# Review of a minibinder against trimethylguanosine synthase

The only phenylalanine in the binding site sat on a strand, just ahead of a pair of valines and near a helix bearing proline and methionine side chains. This surface belonged to trimethylguanosine synthase from Brassiceae, the target of a 92-residue minibinder. All structures and binding outcomes here were computed predictions, and none was measured.

Target sequence: MTIDDQSHLKKEEENGTNPKINRYWIQRYDLFSRYDEGIQIDEEGWYSVTHEEIAINHAERCHGKVVIDCFAGVGGNTIQFAKVSSSVIAIDIDPMKVQMAMNNANVYGVANHVDFVVGDFFSLAPSLKGDVSFLSPPWGGPNYCKVESFKMDMLQPRDGYSLFKIVQSITPNIIMYLPKNVDLAQLEELASLSSPPLTLEIEESCIGGKMIAITAYFSRNAA

Starting binder: DDEEPPPLVIKNTGELSPEEQAEFNALIQRFAEIYTPYLRYFERRRRGRGDDDDDEEEEELRERLEEIAEELEDLLEEAREERKEERRRRRR

Backbone model:
């Protein structure tokens, strides 16, 4: 690979030929507070990484647990889980995202609490064991907000019902990170896939007082 | 079916030297270059669209993936042993 054009790639992003990357770059410290210490993010990660404040809040539910980060990406949630949980299994099908997640966990000093896995979550699920599963599957790109209501069949690579049935077989303790316009009735339907139904708590995930996402917490409530 | 794609499991020590990190990154990149086409063969076979030539190509890619995974495991094991030796030399 020749490197005589590496500056043109950065200049394309800097010269406004990719304004979405420039817009997301402004919030780099909101995504990773330690960004300047060698954090690596791919193009998808700029719009899909969970804001660090929200990831910290997710992790508060997981003290002492074994957490499965089912679609870990470049490790935003993985890192925060690793700070407080017993251990984390961080899964992504893209080996380059896993490499970035490992790099990023090292920046935060938590990589030794994480087992990184390159693989298809759906193929791995029957053999996975953990206390809590965290789901941040792709929402279909930045255009999810252009529909009035986000439906479970818009999740990638599989619809949310298929995904939930598979995840439920691992553990009933499920954290699902979803677009702010998600159809709340469908979340109740997911909870009702088990008998008795799982307990569902819906949380508005906010930055600066503005809701940017919904987090759904499913659990089997013991009396 | 027992023929699902093999995962690559990386138990991270968190203590790779810069040289070890560069070797790790190169191996991961080689793995990625083979893994994507391998998944396409697996997906075709799962849907019933594969043929006998696809089966042979899939096996060759799988064997190469297993070799790279072994190199990665060896690298990580050597790195862990190197860190243990460094700690012992510091008289703890």
């Amino acid at each position: 690979m020749t490197i005589d054009d590496q500056s043109h790639l950065k200049k394309e992003e800097e010269n406004g030929t990719n304004p979405k990357i420039n817009r997301y770059w402004i919030q780099r410290y909101d995504l990773f507070s330690r960004y300047d210490e060698g954090i690596q993010i791919d193009e998808e990660g700029w719009y899909s990484v969970t804001h660090e404040e929200i990831a910290i809040n997710h992790a508060e539910r997981c003290h002492g647990k074994v957490v499965i980060d089912c679609f870990a990406g470049v490790g935003g949630n993985t890192i925060q889980f690793a700070k407080v949980s017993s251990s984390v299994i961080a899964i992504d099908i893209d080996p380059m995202k896993v490499q970035m997640a490992m790099n990023n966990a090292n920046v935060y000093g938590v990589a030794n609490h994480v087992d990184f896995v390159v693989g298809d979550f759906f193929s791995l699920a029957p053999s996975l064991k953990g206390d809590v599963s965290f789901l941040s599957p792709p929402w279909g790109g930045p255009n999810y907000c252009k529909v009035e209501s986000f439906k479970m069949d818009m999740l990638q690579p599989r619809d949310g019902y298929s995904l939930f049935k598979i995840v439920q077989s691992i553990t009933p303790n499920i954290i699902m990170y979803l677009p702010k316009n998600v159809d709340l009735a469908q979340l109740e339907e997911l909870a009702s896939l088990s008998s008795p139904p799982l307990t569902l708590e819906i949380e508005e995930s906010c930055i600066g007082g503005k809701m940017i996402a919904i987090t759904a917490y499913f659990s089997r409530n013991a009396a | 079916d027992d023929e699902e794609p093999p995962p690559l499991v990386i138990k991270n020590t968190g203590e790779l030297s810069p040289e070890e990190q560069a070797e790790f990154n190169a191996l991961i990149q080689r793995f990625a270059e083979i893994y994507t086409p391998y998944l396409r063969y697996f997906e075709r076979r799962r849907r019933g669209r594969g043929d006998d030539d696809d089966d042979e190509e899939e096996e060759e890619l799988r064997e190469r993936l297993e070799e790279i995974a072994e190199e990665l495991e060896d690298l990580l094991e050597e790195a862990r042993e190197e860190r243990k030796e460094e700690r012992r030399r510091r008289r703890r």

At the start, binder L8 and I10 paired through backbone hydrogen bonds with target V118 and F116, while binder V9 lay against target V117. The binder's first helix, from F24 to L39, covered a patch including target I93, P95, Q99 and M102. Each candidate was built on, and compared with, the best design so far, called the reference. Below, residues numbered 93 or higher are the target's, and the rest are the binder's.

Candidate 1. With L8->Y and N25->E in place, the binder was predicted to fall far short of the reference. Y8 kept the backbone bond to target V118 but lost leucine's packing there, and E25 gave up the hydrogen bond to Q99. I10 also stopped resting on F116, and Y35 on I93. The tyrosine may have fitted the strand poorly, though either replacement could have been responsible.

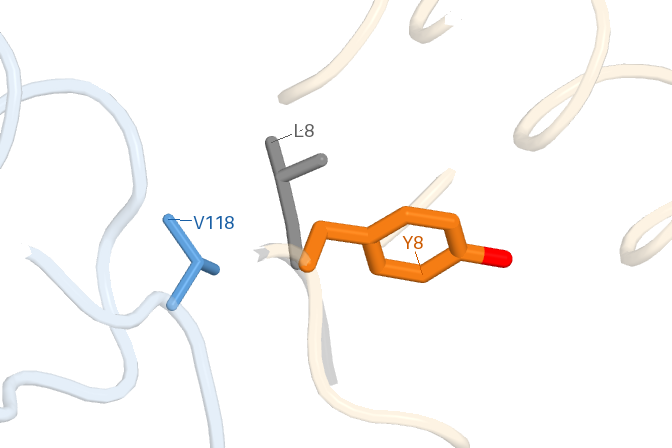
L8->Y is shown beside target V118, with the old side chain gray, the new one orange and the target's residues blue. In every panel, a dashed line is a polar contact in that particular model; the text goes by what most predictions agree on, which may be fewer bonds.

Candidate 2. Given T13->P and I28->F, the binder was expected to bind better, and it became the reference. T13 had lacked a steady partner, whereas P13 nestled against target M102, A111 and F116. I28 had reached only Q99, but F28 also covered P95, V98, M102 and V118. N12 gained hydrogen bonds to V114 and D115. The added nonpolar packing plausibly outweighed losses elsewhere, including the bond from N25 to Q99, but neither replacement could be credited alone.

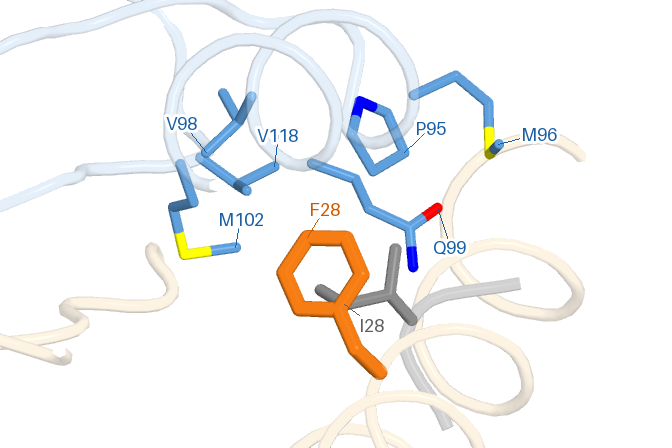
I28->F is shown with target P95, M96, V98, Q99, M102 and V118.

Candidate 3. For N12->Y and N25->H, the prediction in a word was worse. N12 had hydrogen-bonded to target D115 and the backbone of N112 and V114; Y12 instead engaged N106 and A111. H25, like N25, only grazed Q99. P13 lost its packing on M102, A111 and F116, suggesting that the bulky tyrosine displaced the loop.

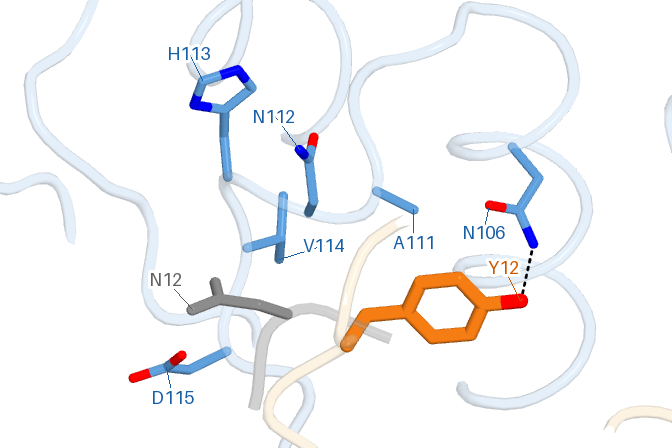
N12->Y is shown with target N106 and A111 through D115.

Candidate 4. Modelled binding strength for F28->Y with R49->E seemed level with the reference, which stayed unchanged. Y28 kept most of the ring's packing, losing target V98 but hydrogen-bonding to the P95 backbone, perhaps an even trade. Position 49 had no lasting contact in either form.

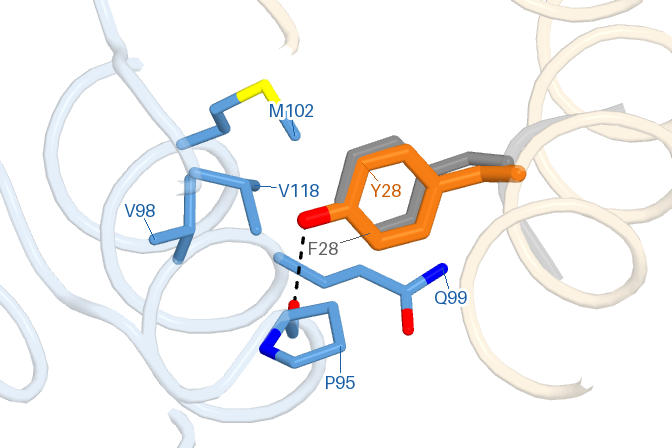
F28->Y is shown among target P95, V98, Q99, M102 and V118.

Candidate 5. Once P13->A and L39->F were built in, the target was predicted to find the binder an essentially unchanged partner, and neither was kept. A13 retained target M102 and F116, lost A111 and made a backbone hydrogen bond to N106, while N12 lost part of its network. F39 touched D120 as well as leucine's partner I93, without evident benefit.

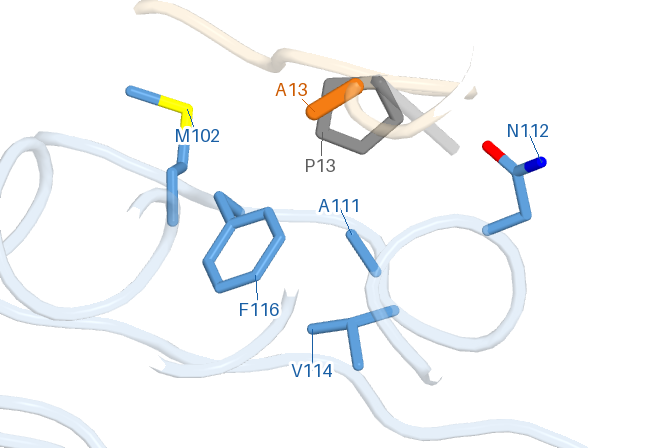
P13->A is shown with target M102, A111, N112, V114 and F116.

Candidate 6. Next came E15->D and Y35->W, which improved predicted binding and were carried into the reference. Either acid at position 15 hydrogen-bonded to target N112. Y35 had lain against I93, P95 and V118, whereas W35 covered P95, V118 and G119 and hydrogen-bonded to the I93 backbone. Tryptophan's broad ring and NH donor made it the likelier contributor, although it was not tested alone.

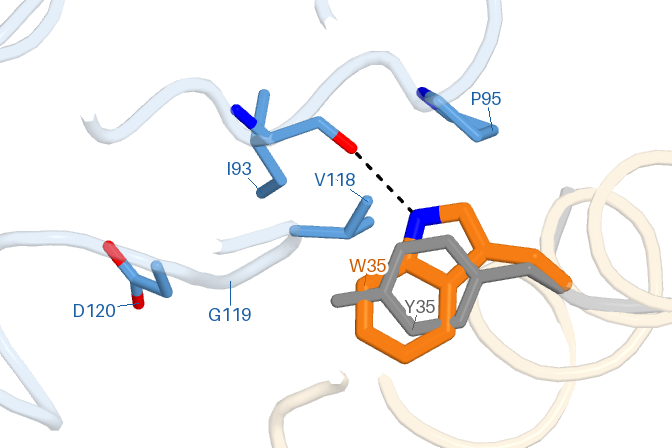
Y35->W is shown with target I93, P95, V118, G119 and D120.

Candidate 7. With L8->A and V9->A in place, the modelled binder underperformed the reference by a wide margin. The alanines only brushed the target strand, losing the packing on V117 and V118 and the backbone bond to V118. I10 and K11 also lost their packing on M102 and D115. Strand pairing apparently depended on side chains large enough to hold it in place.

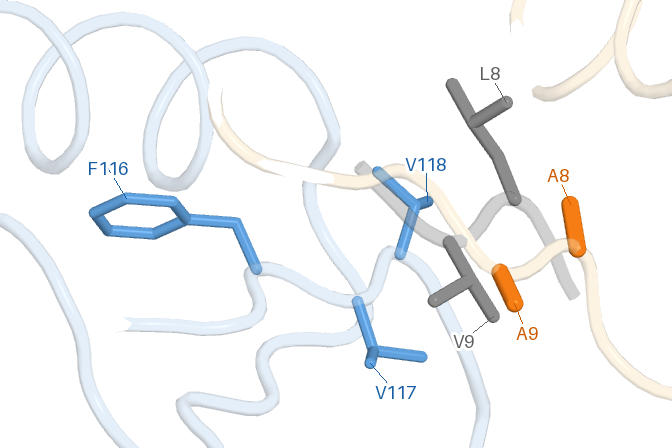
L8->A and V9->A are shown opposite target F116, V117 and V118.

Candidate 8. Given L8->E and N25->A, the binder was expected to bind far worse. E8 lost both the packing and the backbone bond at target V118, and nearby E4 and P7 released S123 and L124. A25 made no steady contact, but N25 had scarcely reached Q99, so a charge beside the nonpolar valine was the more probable cause.

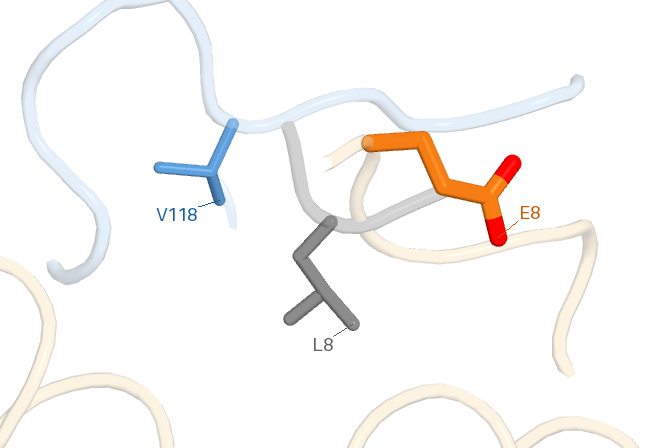
L8->E is shown with target V118.

Candidate 9. For P13->A and R30->E, the computed verdict was neutral, and the reference stood. Alanine again held target M102 and F116 and exchanged A111 for a backbone bond to N106, while N12 shed some bonds. Position 30 stayed off the interface, so proline's ring appeared dispensable.

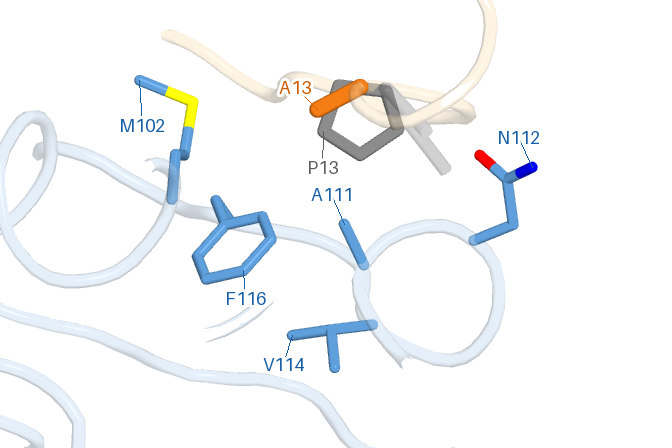
P13->A is shown near target M102, A111, N112, V114 and F116.

Candidate 10. Predicted binding strength for G14->E with D15->S was about that of the reference, and neither was retained. Both positions lost their hydrogen bonds to target N112, and S15 merely skimmed N106. N12 shifted its bonding toward D115, and P13 left M102. The bonds to N112 therefore seemed to contribute little.

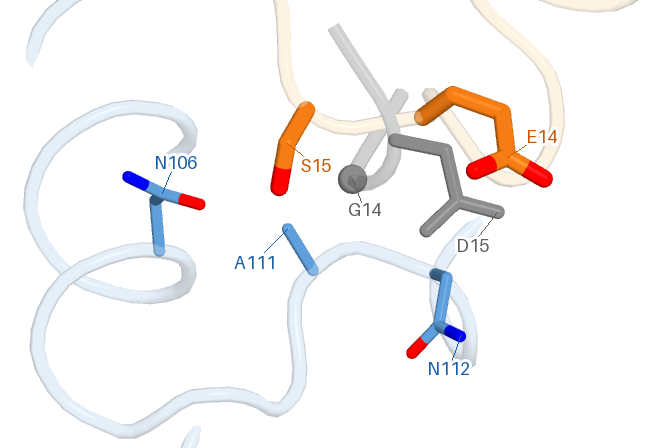
G14->E and D15->S are shown with target N106, A111 and N112.

Candidate 11. Building in F24->W and W35->V gave the target a much looser predicted partner. W24 stayed on target M102 and added a hydrogen bond to Q99. V35 kept only P95, giving up V118, G119 and the bond to I93, and F28 lost V98 and M102. Valine was probably too small to replace the indole, though the larger ring at 24 may also have disturbed the helix.

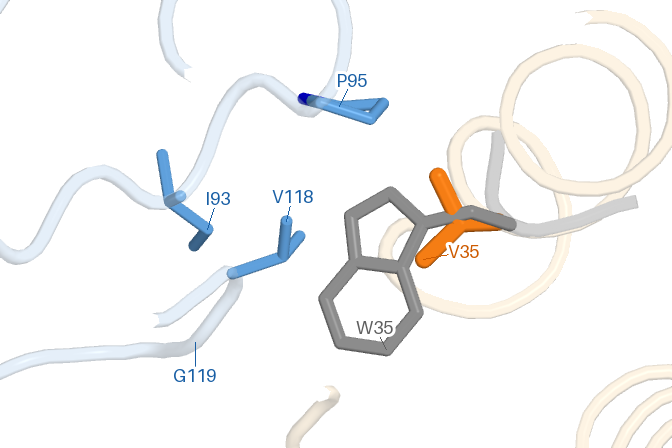
W35->V is shown with target I93, P95, V118 and G119.

Candidate 12. Next came I10->F and F24->W, which greatly worsened predicted binding. Both positions still touched target M102, and F10 kept the backbone bond to F116 while adding packing there, so their own contacts did not explain the drop. Elsewhere, E4 lost its bond to S123, and N12 lost bonds to N112 and V114. Crowding by larger rings around M102 was one possibility.

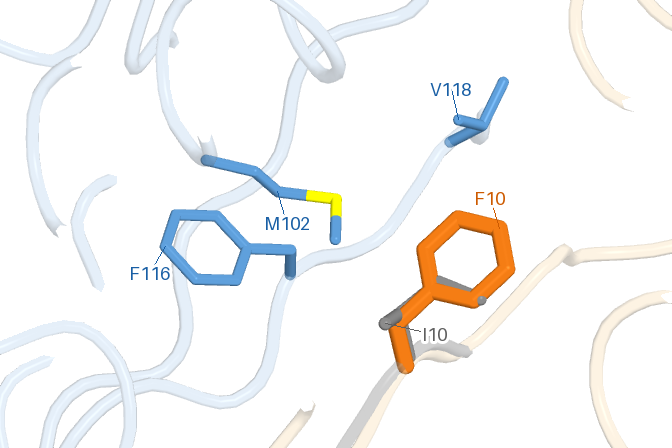
I10->F is shown with target M102, F116 and V118.

Candidate 13. With W35->Y and T36->Y in place, the binder was predicted to trail the reference. Y35 kept target P95 and V118 but lost G119 and the bond to I93. Unlike T36, Y36 reached the target, hydrogen-bonding to D94 and lying along D94, P95 and M96. Those additions apparently did not make up for the missing tryptophan.

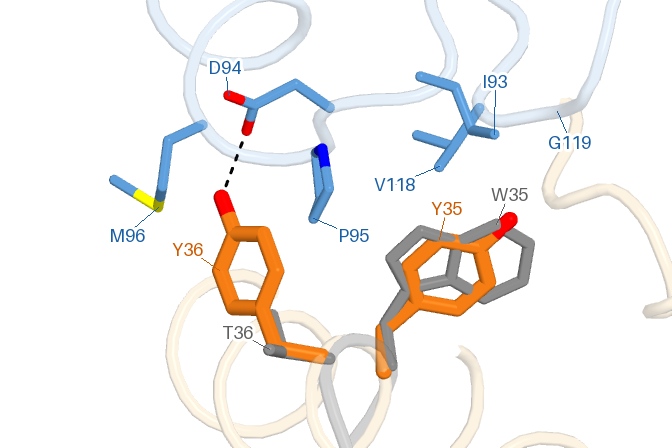
W35->Y and T36->Y are shown with target I93 through M96, V118 and G119.

Candidate 14. Given P7->F and F28->Y, the binder was expected to bind much as before, leaving the reference in place. F7 rested on target L124 as proline had, and Y28 again exchanged V98 for a bond to the P95 backbone. P5 took over the packing on S123 from E4, and N12 lost some bonds. Neither change seemed to offer much new packing.

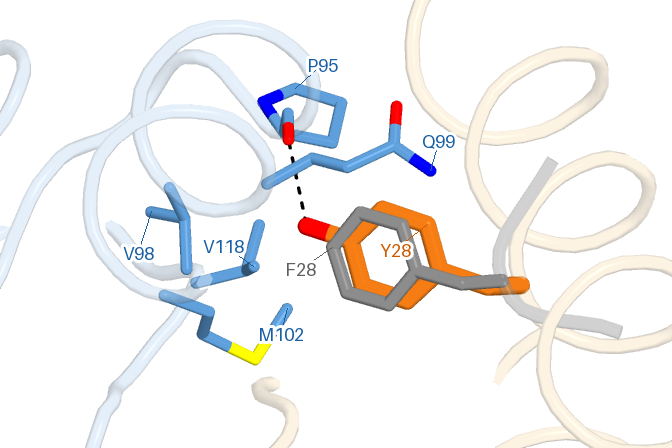
F28->Y is shown against target P95, V98, Q99, M102 and V118.

Candidate 15. For D15->Y and W35->H, the prediction came down to one word, worse. Y15 still bonded to target N112, through its backbone. H35 retained P95 and V118 but lost G119 and the bond to I93, and F31 slipped off V118. As with tyrosine and valine, a smaller side chain seemed unable to span this patch, although each had come with a second replacement.

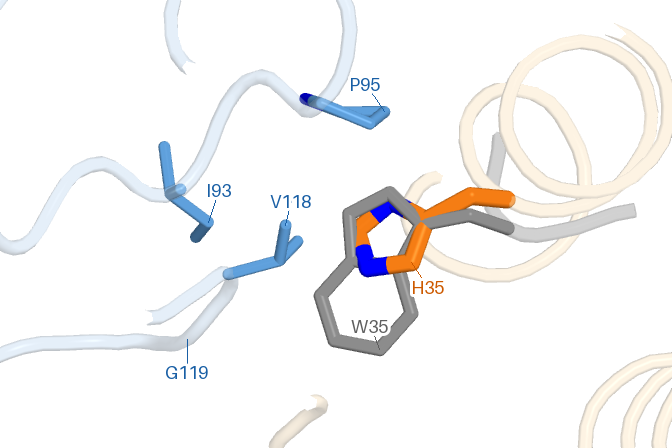
W35->H is shown with target I93, P95, V118 and G119.

Candidate 16. Computed binding strength for F28->Y with F31->R seemed level with the reference, so neither was adopted. Y28 lost target V98 but hydrogen-bonded to the backbone of P95 and Q99. R31 gave up phenylalanine's contact with V118, and N12 lost several bonds, suggesting that these were secondary or were offset by the tyrosine.

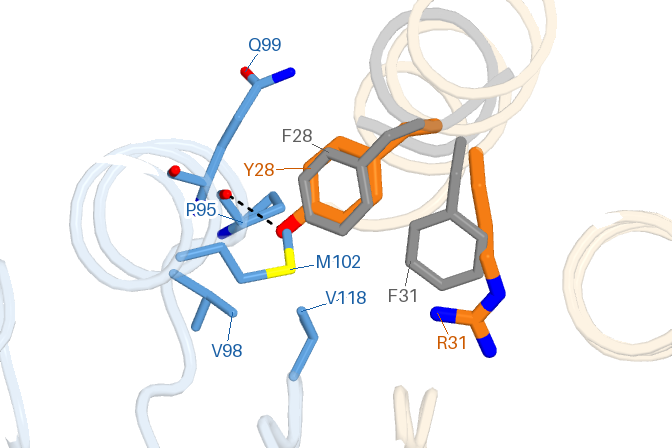
F28->Y and F31->R are shown with target P95, V98, Q99, M102 and V118.

Candidate 17. With L8->E and V9->F built in, the target was predicted to find the binder a far looser partner. E8 touched target L124 but lost the packing and backbone bond at V118. F9 only grazed the strand where valine had sat against V117, and E4 and I10 left S123 and M102. Charge at 8, bulk at 9 or both probably disrupted the pairing.

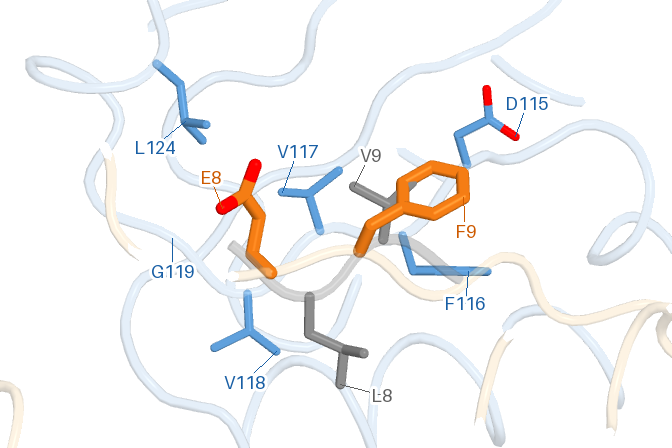
L8->E and V9->F are shown with target D115 through G119 and L124.

The best design was candidate 6, carrying T13->P, E15->D, I28->F and Y35->W. It was predicted to bind far better than the start, and its interface was modelled with confidence.

Final binder: DDEEPPPLVIKNPGDLSPEEQAEFNALFQRFAEIWTPYLRYFERRRRGRGDDDDDEEEEELRERLEEIAEELEDLLEEAREERKEERRRRRR

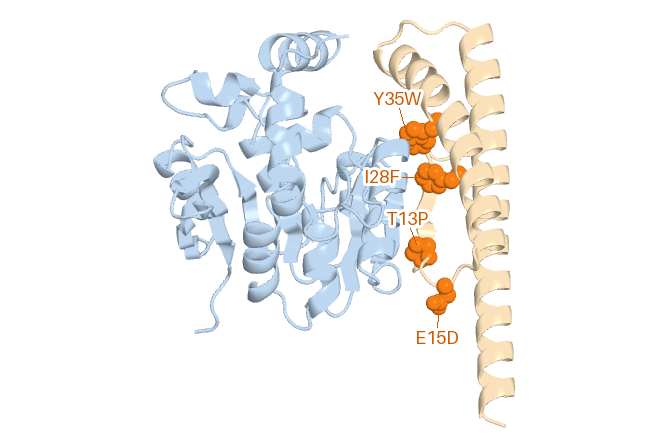
The final complex is shown with the target pale blue, the binder pale orange and the side chains that differ from the start as orange spheres.

The predictions favored a binder strand paired with target F116 through V118 and supported by medium-sized aliphatic side chains, as in L8, V9 and I10. On the binder helix, they favored phenylalanine or tyrosine at 28, bridging target P95, M102 and V118, and tryptophan at 35, reaching G119 and the I93 backbone. In the loop, asparagine at 12 suited the target's polar backbone, and proline or alanine at 13 suited M102 and F116. Positions 7, 14, 15, 30, 31, 39 and 49 tolerated at least one replacement. Although all replacements came in pairs, the predictions argued against alanine, glutamate or tyrosine at 8, alanine or phenylalanine at 9, bulkier aromatics at 10, 12 or 24, and side chains smaller than tryptophan at 35.